# Side-chain changes in a minibinder against a Marinobacter DUF3455 protein

## The starting design and how it sits

The starting design is a 68-residue minibinder that meets its target, a DUF3455 domain-containing protein from Marinobacter, with two helices and a C-terminal loop. All structures here, and all gains, losses and ties in binding, are computed estimates rather than measurements.

Target sequence: MKKMPIFAGLTCALALSGCSTLDNMMSDGFSQSELPAAIQVPAGNSVAMIGTVENGNVAWVCAQQDNGRYDWKFAGPSANLMDASGEQLGSYYGPPATWESVDGSKVTGKQLATAPAGEGNIPMQLVKANPAMGQGAMSGVTYIQRINLNGGKAPAGGCTAMAEGRRYISGYTADYVFWKAM

Starting binder: QLSPEEQQELDDARARRRYSEEMAFYKRQYEEAVRSGASEEKQQLLLDIIEELLLAYKNPSNPPSSQY

Structure prediction before any mutation:
């Protein structure tokens, strides 16, 4: 640090803002306080692990809706969940929405709430986990959050009667935060 | 080379298999909860999960988009 200029503290102030964001995503320093209230996990839970989606996919199918209009219908996700070291800790797939550890334990859940994550992005999400299947890393997961979204949404158009049955694969990135009771 | 209809049929079959496996698991948990005298809240939670899975099993091509 002897070769850094005396203004390293000012650069650190901006970097601290960025570091604060990184700490909020890491399990040892994660804070949900800046997330929308609707998707915050209730008190009495702590972060157990964070799975990062680097190359996730959401499948969409053009279909006629109940009102007779054509629109893209969600057809399922497919993503690897990566830990902070870049090793795979599990996968996310469905339907049903399923988070499975590499150790074979897995959890499903019920969506409790969403919050907007910006244009073109699937929303931030809070899930109440069902009791896990199998013993392992997913055992005792109580809630799952989806945050830091980029992408995943269906195209704005292109689904008409002539496109019925057409599939579209939307790429996305996100973090899934897995919580357990304290 | 699958047609869109054939691909949808494969997706539905895969989803039905997953729903069935989960229903079997939660049914066993429910039976144990009844046998052990677990709380009414836990028993009802398990029944609600089973019911949601059964509804999804009947219409696998129309998954709740709010879960993704």
């Amino acid at each position: 640090m002897k070769k850094m200029p005396i203004f390293a503290g000012l650069t650190c102030a901006l970097a601290l803002s960025g570091c604060s964001t990184l700490d909020n995503m890491m399990s040892d320093g994660f804070s949900q306080s800046e997330l929308p209230a609707a998707i915050q996990v209730p008190a009495g839970n702590s972060v157990a692990m964070i799975g990062t989606v680097e190359n996730g996919n959401v499948a969409w199918v053009c279909a006629q809706q109940d009102n007779g209009r054509y629109d893209w219908k969600f057809a399922g996700p497919s993503a690897n969940l990566m830990d902070a070291s870049g090793e795979q800790l599990g996968s996310y797939y469905g339907p049903p929405a399923t988070w499975e550890s590499v150790d074979g334990s897995k959890v499903t859940g019920k969506q409790l709430a969403t919050a907007p994550a910006g244009e073109g992005n699937i929303p931030m999400q809070l899930v109440k986990a069902n009791p896990a299947m199998g013993q392992g890393a997913m055992s005792g997961v109580t809630y799952i959050q989806r945050i830091n979204l980029n992408g995943g949404k269906a195209p704005a158009g292109g689904c008409t009667a002539m496109a019925e049955g057409r599939r579209y694969i939307s790429g996305y990135t996100a973090d899934y935060v897995f919580w357990k009771a304290m | 080379q699958l047609s869109p209809e054939e691909q949808q049929e494969l997706d539905d079959a895969r989803a039905r298999r997953r729903y069935s496996e989960e229903m079997a698991f939660y049914k066993r948990q429910y039976e144990e909860a009844v046998r052990s005298g677990a709380s009414e809240e836990k028993q009802q939670l398990l029944l609600d999960i089973i019911e949601e899975l059964l509804l999804a099993y009947k219409n696998p091509s129309n998954p709740p988009s709010s879960q993704y």

The binder's first helix runs from the target's Gly165 and Arg167, past its Pro95–Pro96 loop, to its Asn130–Met133 loop. The second helix reaches target Lys110 and Asn130, while the tail touches target Lys73, Phe74 and Ala97, among others. Each candidate carries mutations in the binder and is compared with the baseline, the best design so far.

## p.Glu22Leu/p.Phe25Ile

In the first helix, Glu22 rests against target Met133, and Phe25 against target Ala132 and Met133. With both mutations introduced, predicted affinity holds steady, and the baseline stays. Leu22 adds contact with target Pro96 and Thr108, while Ile25 keeps only Met133. A gain and a loss may cancel, but the pair cannot be separated.

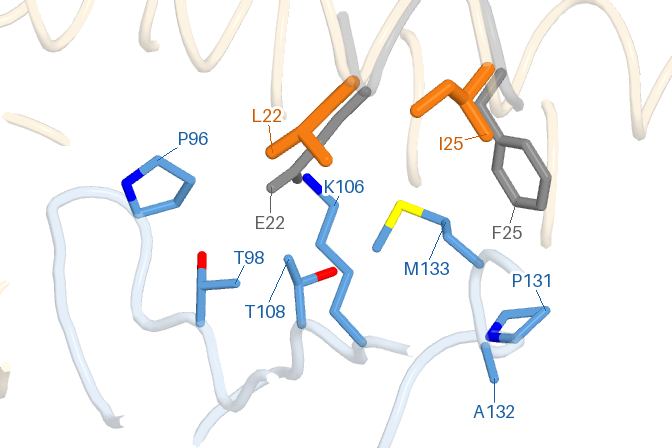
p.Glu22Leu/p.Phe25Ile near target Pro96, Thr108 and Met133, with old side chains gray, new ones orange and target residues blue. Throughout, dashed lines are the polar contacts of just the one model drawn; some don't hold up in repeat predictions, and the text doesn't count them.

## p.Tyr26Leu

Tyr26, in the first helix, lies against target Asn130 and Pro131 and hydrogen-bonds to the latter's backbone. The mutant complex is predicted to be about as tight as the baseline's, and the mutation is not kept. The binder adopts a different pose, however, with Leu26 grazing target Arg167. This tie therefore says little about whether the original pose needs tyrosine.

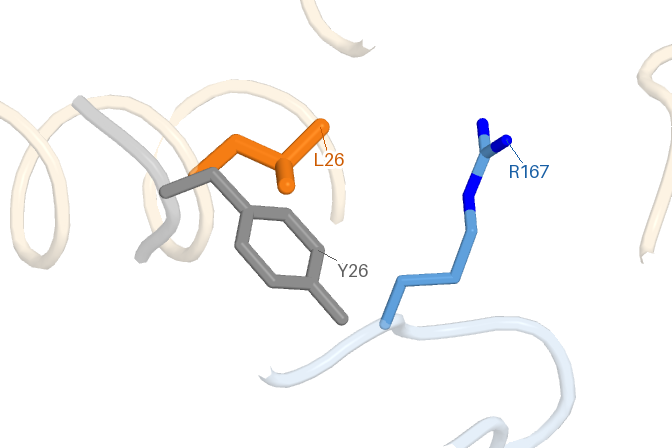
p.Tyr26Leu with target Arg167, the old binder superimposed on the new pose.

## p.Arg18Glu

Midway along the first helix, Arg18 contacts target Tyr93 and Pro96 and hydrogen-bonds to the Pro95 backbone. Compared with the baseline, this candidate shows a large predicted loss of affinity and is dropped. Glu18 retains only Pro96, and the binder's Phe25 and Tyr26 also lose contacts. Arginine can donate hydrogen bonds to backbone carbonyls, whereas the shorter, negative glutamate cannot, which probably explains much of the loss.

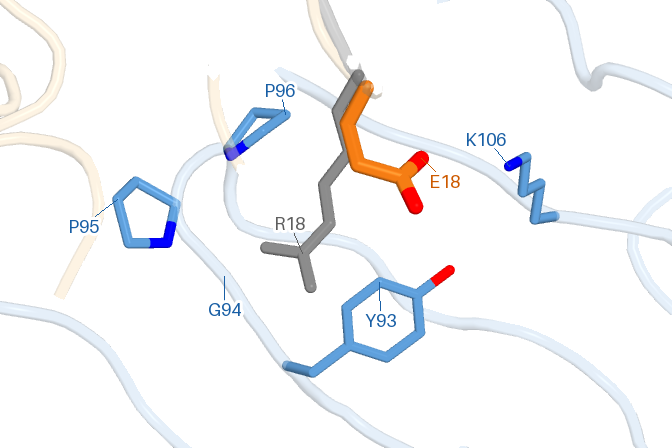
p.Arg18Glu beside target Tyr93, Gly94, Pro95, Pro96 and Lys106.

## p.Arg18Glu/p.Glu22Arg

This pair swaps the charges of Arg18, at the target's proline loop, and Glu22, at target Met133. It leaves a much weaker predicted binder, and the baseline stands. The complex cannot be modelled reliably, so new contacts are unknown. An arginine one helical turn away apparently cannot replace the one at position 18.

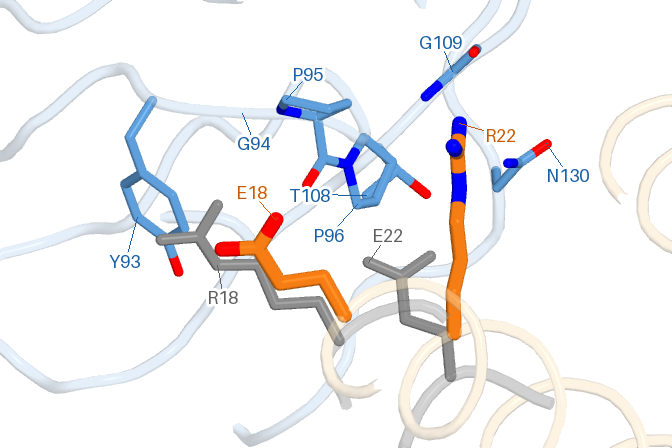
p.Arg18Glu/p.Glu22Arg laid onto the earlier pose, near target Tyr93, Pro95, Pro96 and Thr108.

## p.Tyr19Lys

Tyr19, also in the first helix, leans on target Pro96. The predicted effect of lysine here is weaker binding, so tyrosine stays. Lys19 still touches Pro96, while the binder's Glu22 shifts from target Met133 to Thr108. A flat aromatic ring probably suits the proline surface better than a flexible, charged chain.

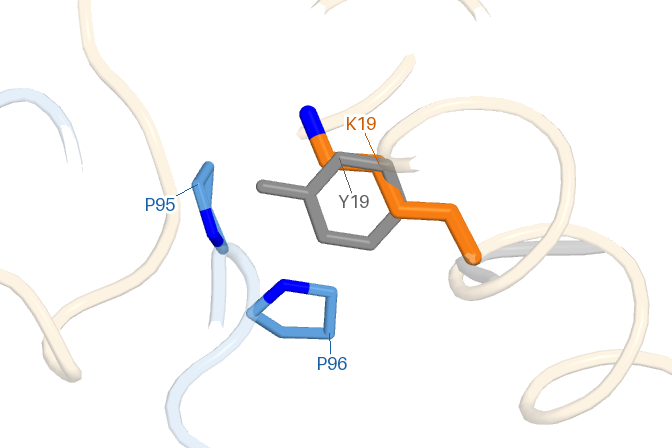
p.Tyr19Lys beside target Pro95 and Pro96.

## p.Glu22Tyr

Glu22 has target Met133 as its packing partner. With tyrosine introduced, predicted affinity rises sharply, and this candidate becomes the baseline. Tyr22 fits against target Pro96, Thr108 and Met133 and hydrogen-bonds to Thr98. Nearby, the binder's Glu21 gains a salt bridge to target Lys106.

Leucine reaches the same three packing partners without a net predicted gain, albeit alongside a second mutation. That suggests the benefit lies in tyrosine's broader ring and its hydroxyl, beyond simple hydrophobicity.

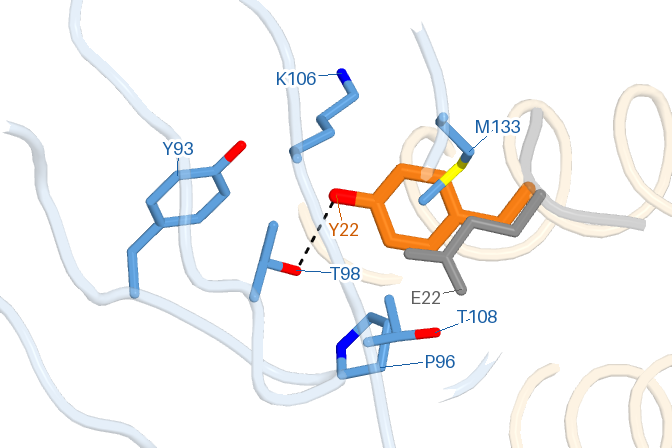
p.Glu22Tyr among target Pro96, Thr98, Thr108 and Met133.

## p.Ile49Ser

In the second helix, Ile49 sits against target Asn130. The serine complex is expected to be looser than the baseline's, and Ile49 is retained. Ser49 hydrogen-bonds to Asn130, but the binder's Tyr26 loses both its packing and its hydrogen bond with target Pro131. Isoleucine's bulk may support that arrangement, and neither the new bond nor fresh contacts from binder Leu45 and Leu46 appear to compensate.

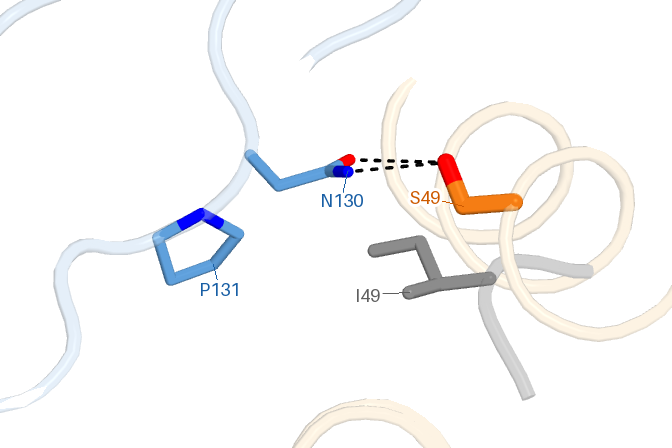
p.Ile49Ser beside target Asn130 and Pro131.

## p.Asp11Leu/p.Tyr26Arg

In the first helix, Asp11 forms a salt bridge with target Arg167, while Tyr26 contacts target Pro131 and Met133 and hydrogen-bonds to the Pro131 backbone. Relative to the baseline, the double mutant shows a steep drop in predicted affinity and is discarded. No dependable pose emerges. Disturbing two well-separated attachment points may unseat the helix, but neither mutation can be blamed individually.

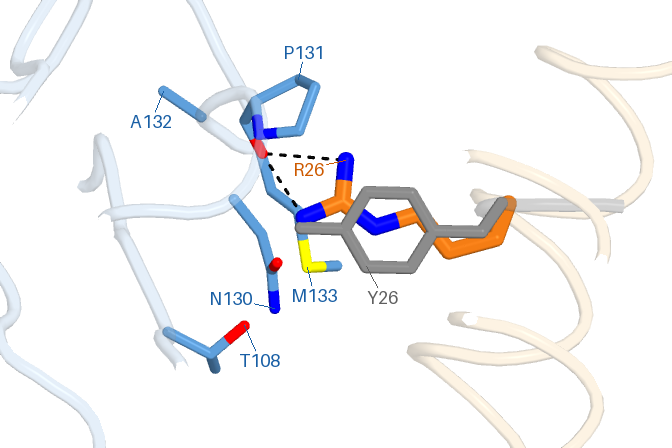
p.Tyr26Arg with target Thr108, Asn130, Pro131 and Met133.

## p.Gln8Tyr

Gln8, early in the first helix, only brushes target Val61 and Arg167. Tyrosine leaves an equally good binder by prediction, and the baseline is unchanged. Tyr8 finds no consistent partner on the target, so its ring presumably has nothing to contribute.

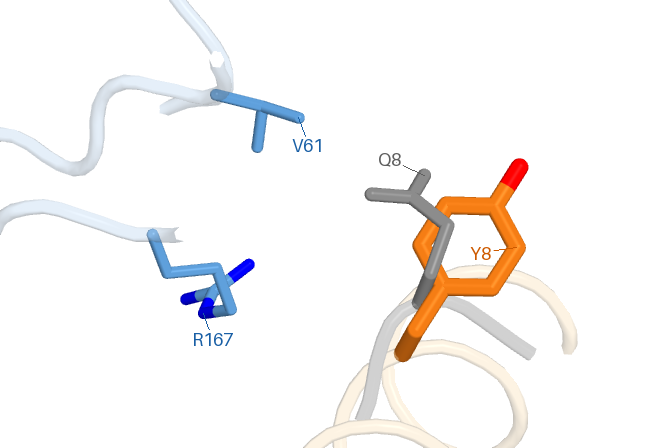
p.Gln8Tyr near target Val61 and Arg167.

## p.Asn62Tyr

Asn62, in the binder's tail, makes glancing contact with target Lys73. Predicted binding is neither stronger nor weaker with tyrosine, which is not adopted. Tyr62 is just as marginal against Lys73, and a new hydrogen bond from binder Gln8 to target Arg167 brings no evident benefit. Added bulk at the rim seems to achieve little.

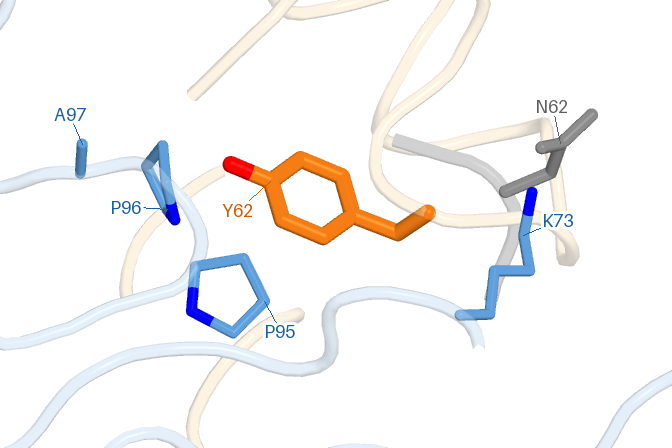
p.Asn62Tyr with target Lys73, Pro95, Pro96 and Ala97.

## p.Ala15Gly/p.Tyr22Gln

Ala15, in the first helix, lightly touches target Pro95 and Pro96. Tyr22 contacts target Pro96, Thr108 and Met133 and hydrogen-bonds to Thr98. With these mutations, predicted affinity falls sharply, so neither is kept. Gly15 skims only Pro95, and Gln22 keeps only Met133, much like the original glutamate. Losing the ring is a plausible cause, though glycine may also destabilize the helix, and the effects are not separated.

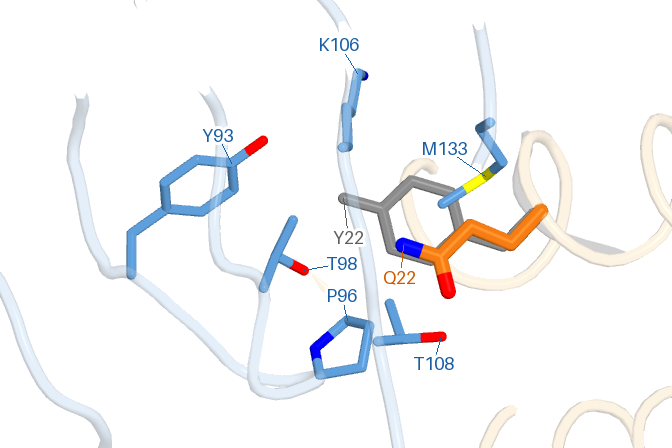
p.Tyr22Gln among target Pro96, Thr98, Thr108 and Met133.

## p.Gln7Glu

Gln7, near the start of the first helix, lies against target Arg167. The glutamate complex is computed to be about as tight as the baseline's, and Gln7 remains. Glu7 keeps the contact and adds a salt bridge. This may yield little because exposed charges are already well hydrated and binder Asp11 already pairs with that arginine.

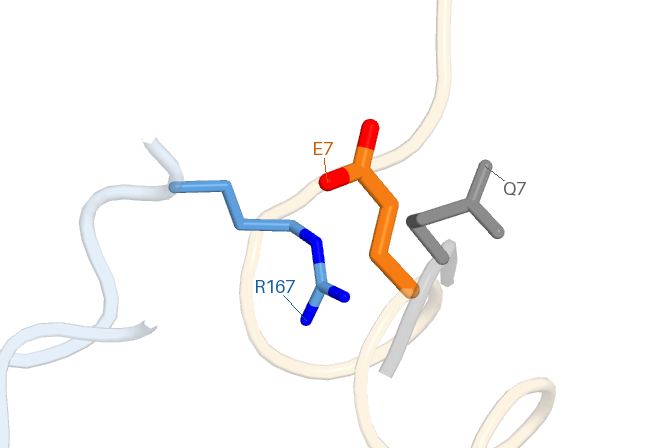
p.Gln7Glu beside target Arg167.

## p.Phe25Leu/p.Gln67Trp

Phe25 contacts target Ala132 and Met133. In the current baseline, the tail's Gln67 rests on target Pro95 and Pro96 and hydrogen-bonds to the Ala97 backbone. Against that baseline, this candidate shows a gain in predicted affinity, and both mutations are carried forward.

Leu25 keeps only Met133, and Trp67 covers both prolines without the hydrogen bond. The binder's Tyr22 also gains a hydrogen bond to target Tyr93 and contact with Lys106. Tryptophan's broad face may suit the prolines, but neither mutation is tested alone, so the credit belongs to the pair.

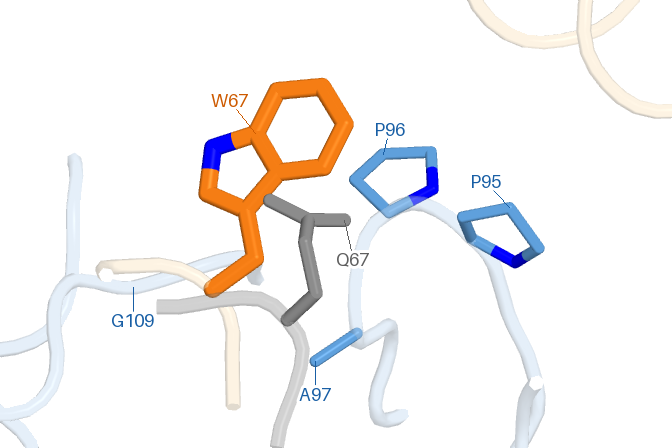
p.Gln67Trp with target Pro95, Pro96, Ala97 and Gly109.

## p.Gln29Glu

Further along the first helix, Gln29 hydrogen-bonds to the backbone of target Ala132. The mutation leaves a weaker predicted binder and is set aside. Glu29 has no lasting contact with the target. Glutamine's amide probably donates to a backbone carbonyl, a role the similarly sized carboxylate cannot fill.

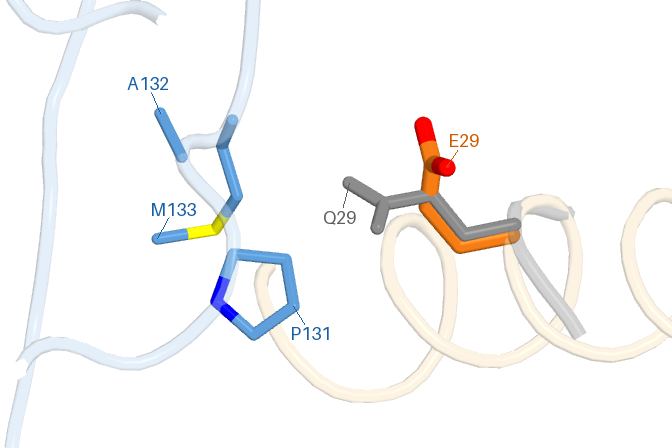
p.Gln29Glu near target Pro131, Ala132 and Met133.

## p.Arg18Asp

Arg18 now lies against target Tyr93 and Gly94 and hydrogen-bonds to the backbone of Gly94 and Pro95. The expected effect of aspartate is much weaker binding, and the baseline holds. Asp18 forms a salt bridge with target Lys106 but sits close to the like-charged target Glu100, while binder Tyr19 and Tyr68 lose contact with target Pro95. As with glutamate, losing arginine's reach and hydrogen-bond donors is the probable cause, here perhaps compounded by repulsion.

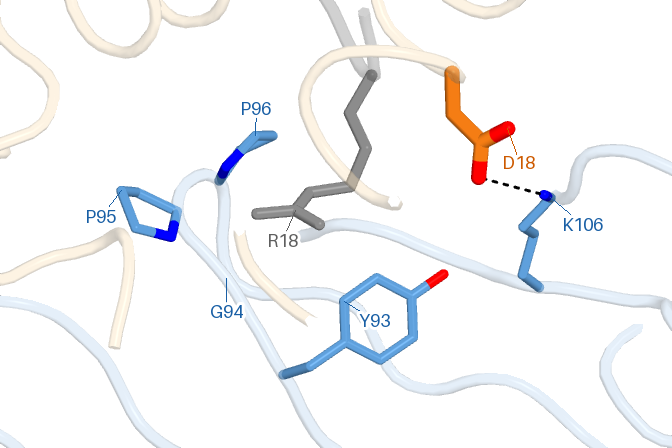
p.Arg18Asp beside target Tyr93, Gly94, Pro95, Pro96 and Lys106.

## The resulting design

The best design overall carries p.Glu22Tyr/p.Phe25Leu/p.Gln67Trp. It is predicted to bind much more strongly than the starting design, and its interface is modelled with confidence.

Final binder: QLSPEEQQELDDARARRRYSEYMALYKRQYEEAVRSGASEEKQQLLLDIIEELLLAYKNPSNPPSSWY

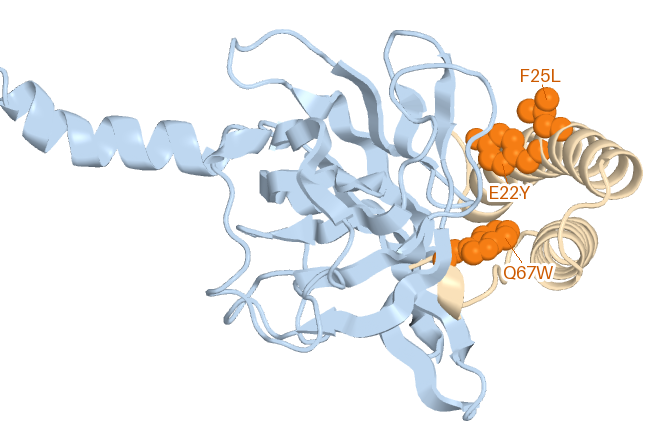
The final complex, with the target pale blue, the binder pale orange and side chains that differ from the start as orange spheres.

## What this target asks of a binder

The predictions favor a binder that covers the target's Pro95–Pro96 and Asn130–Met133 loops with broad side chains and hydrogen-bonds to their backbones. The clearest preferences are arginine at binder position 18, reaching the backbone of the proline loop, and tyrosine at 22, spanning the two loops and bonding to target Thr98.

They also favor an aromatic ring at binder position 19, an amide at 29 and a bulky hydrophobic residue at 49. Leu25 and Trp67 are supported only as a pair. Keeping Asp11 and Tyr26 is prudent, although their individual contributions remain unresolved.

The changes to avoid, by these predictions, are acidic residues at binder positions 18 and 29, lysine at 19 and serine at 49. Extra rings at peripheral positions 8 and 62, or another salt bridge to target Arg167, bring no predicted advantage.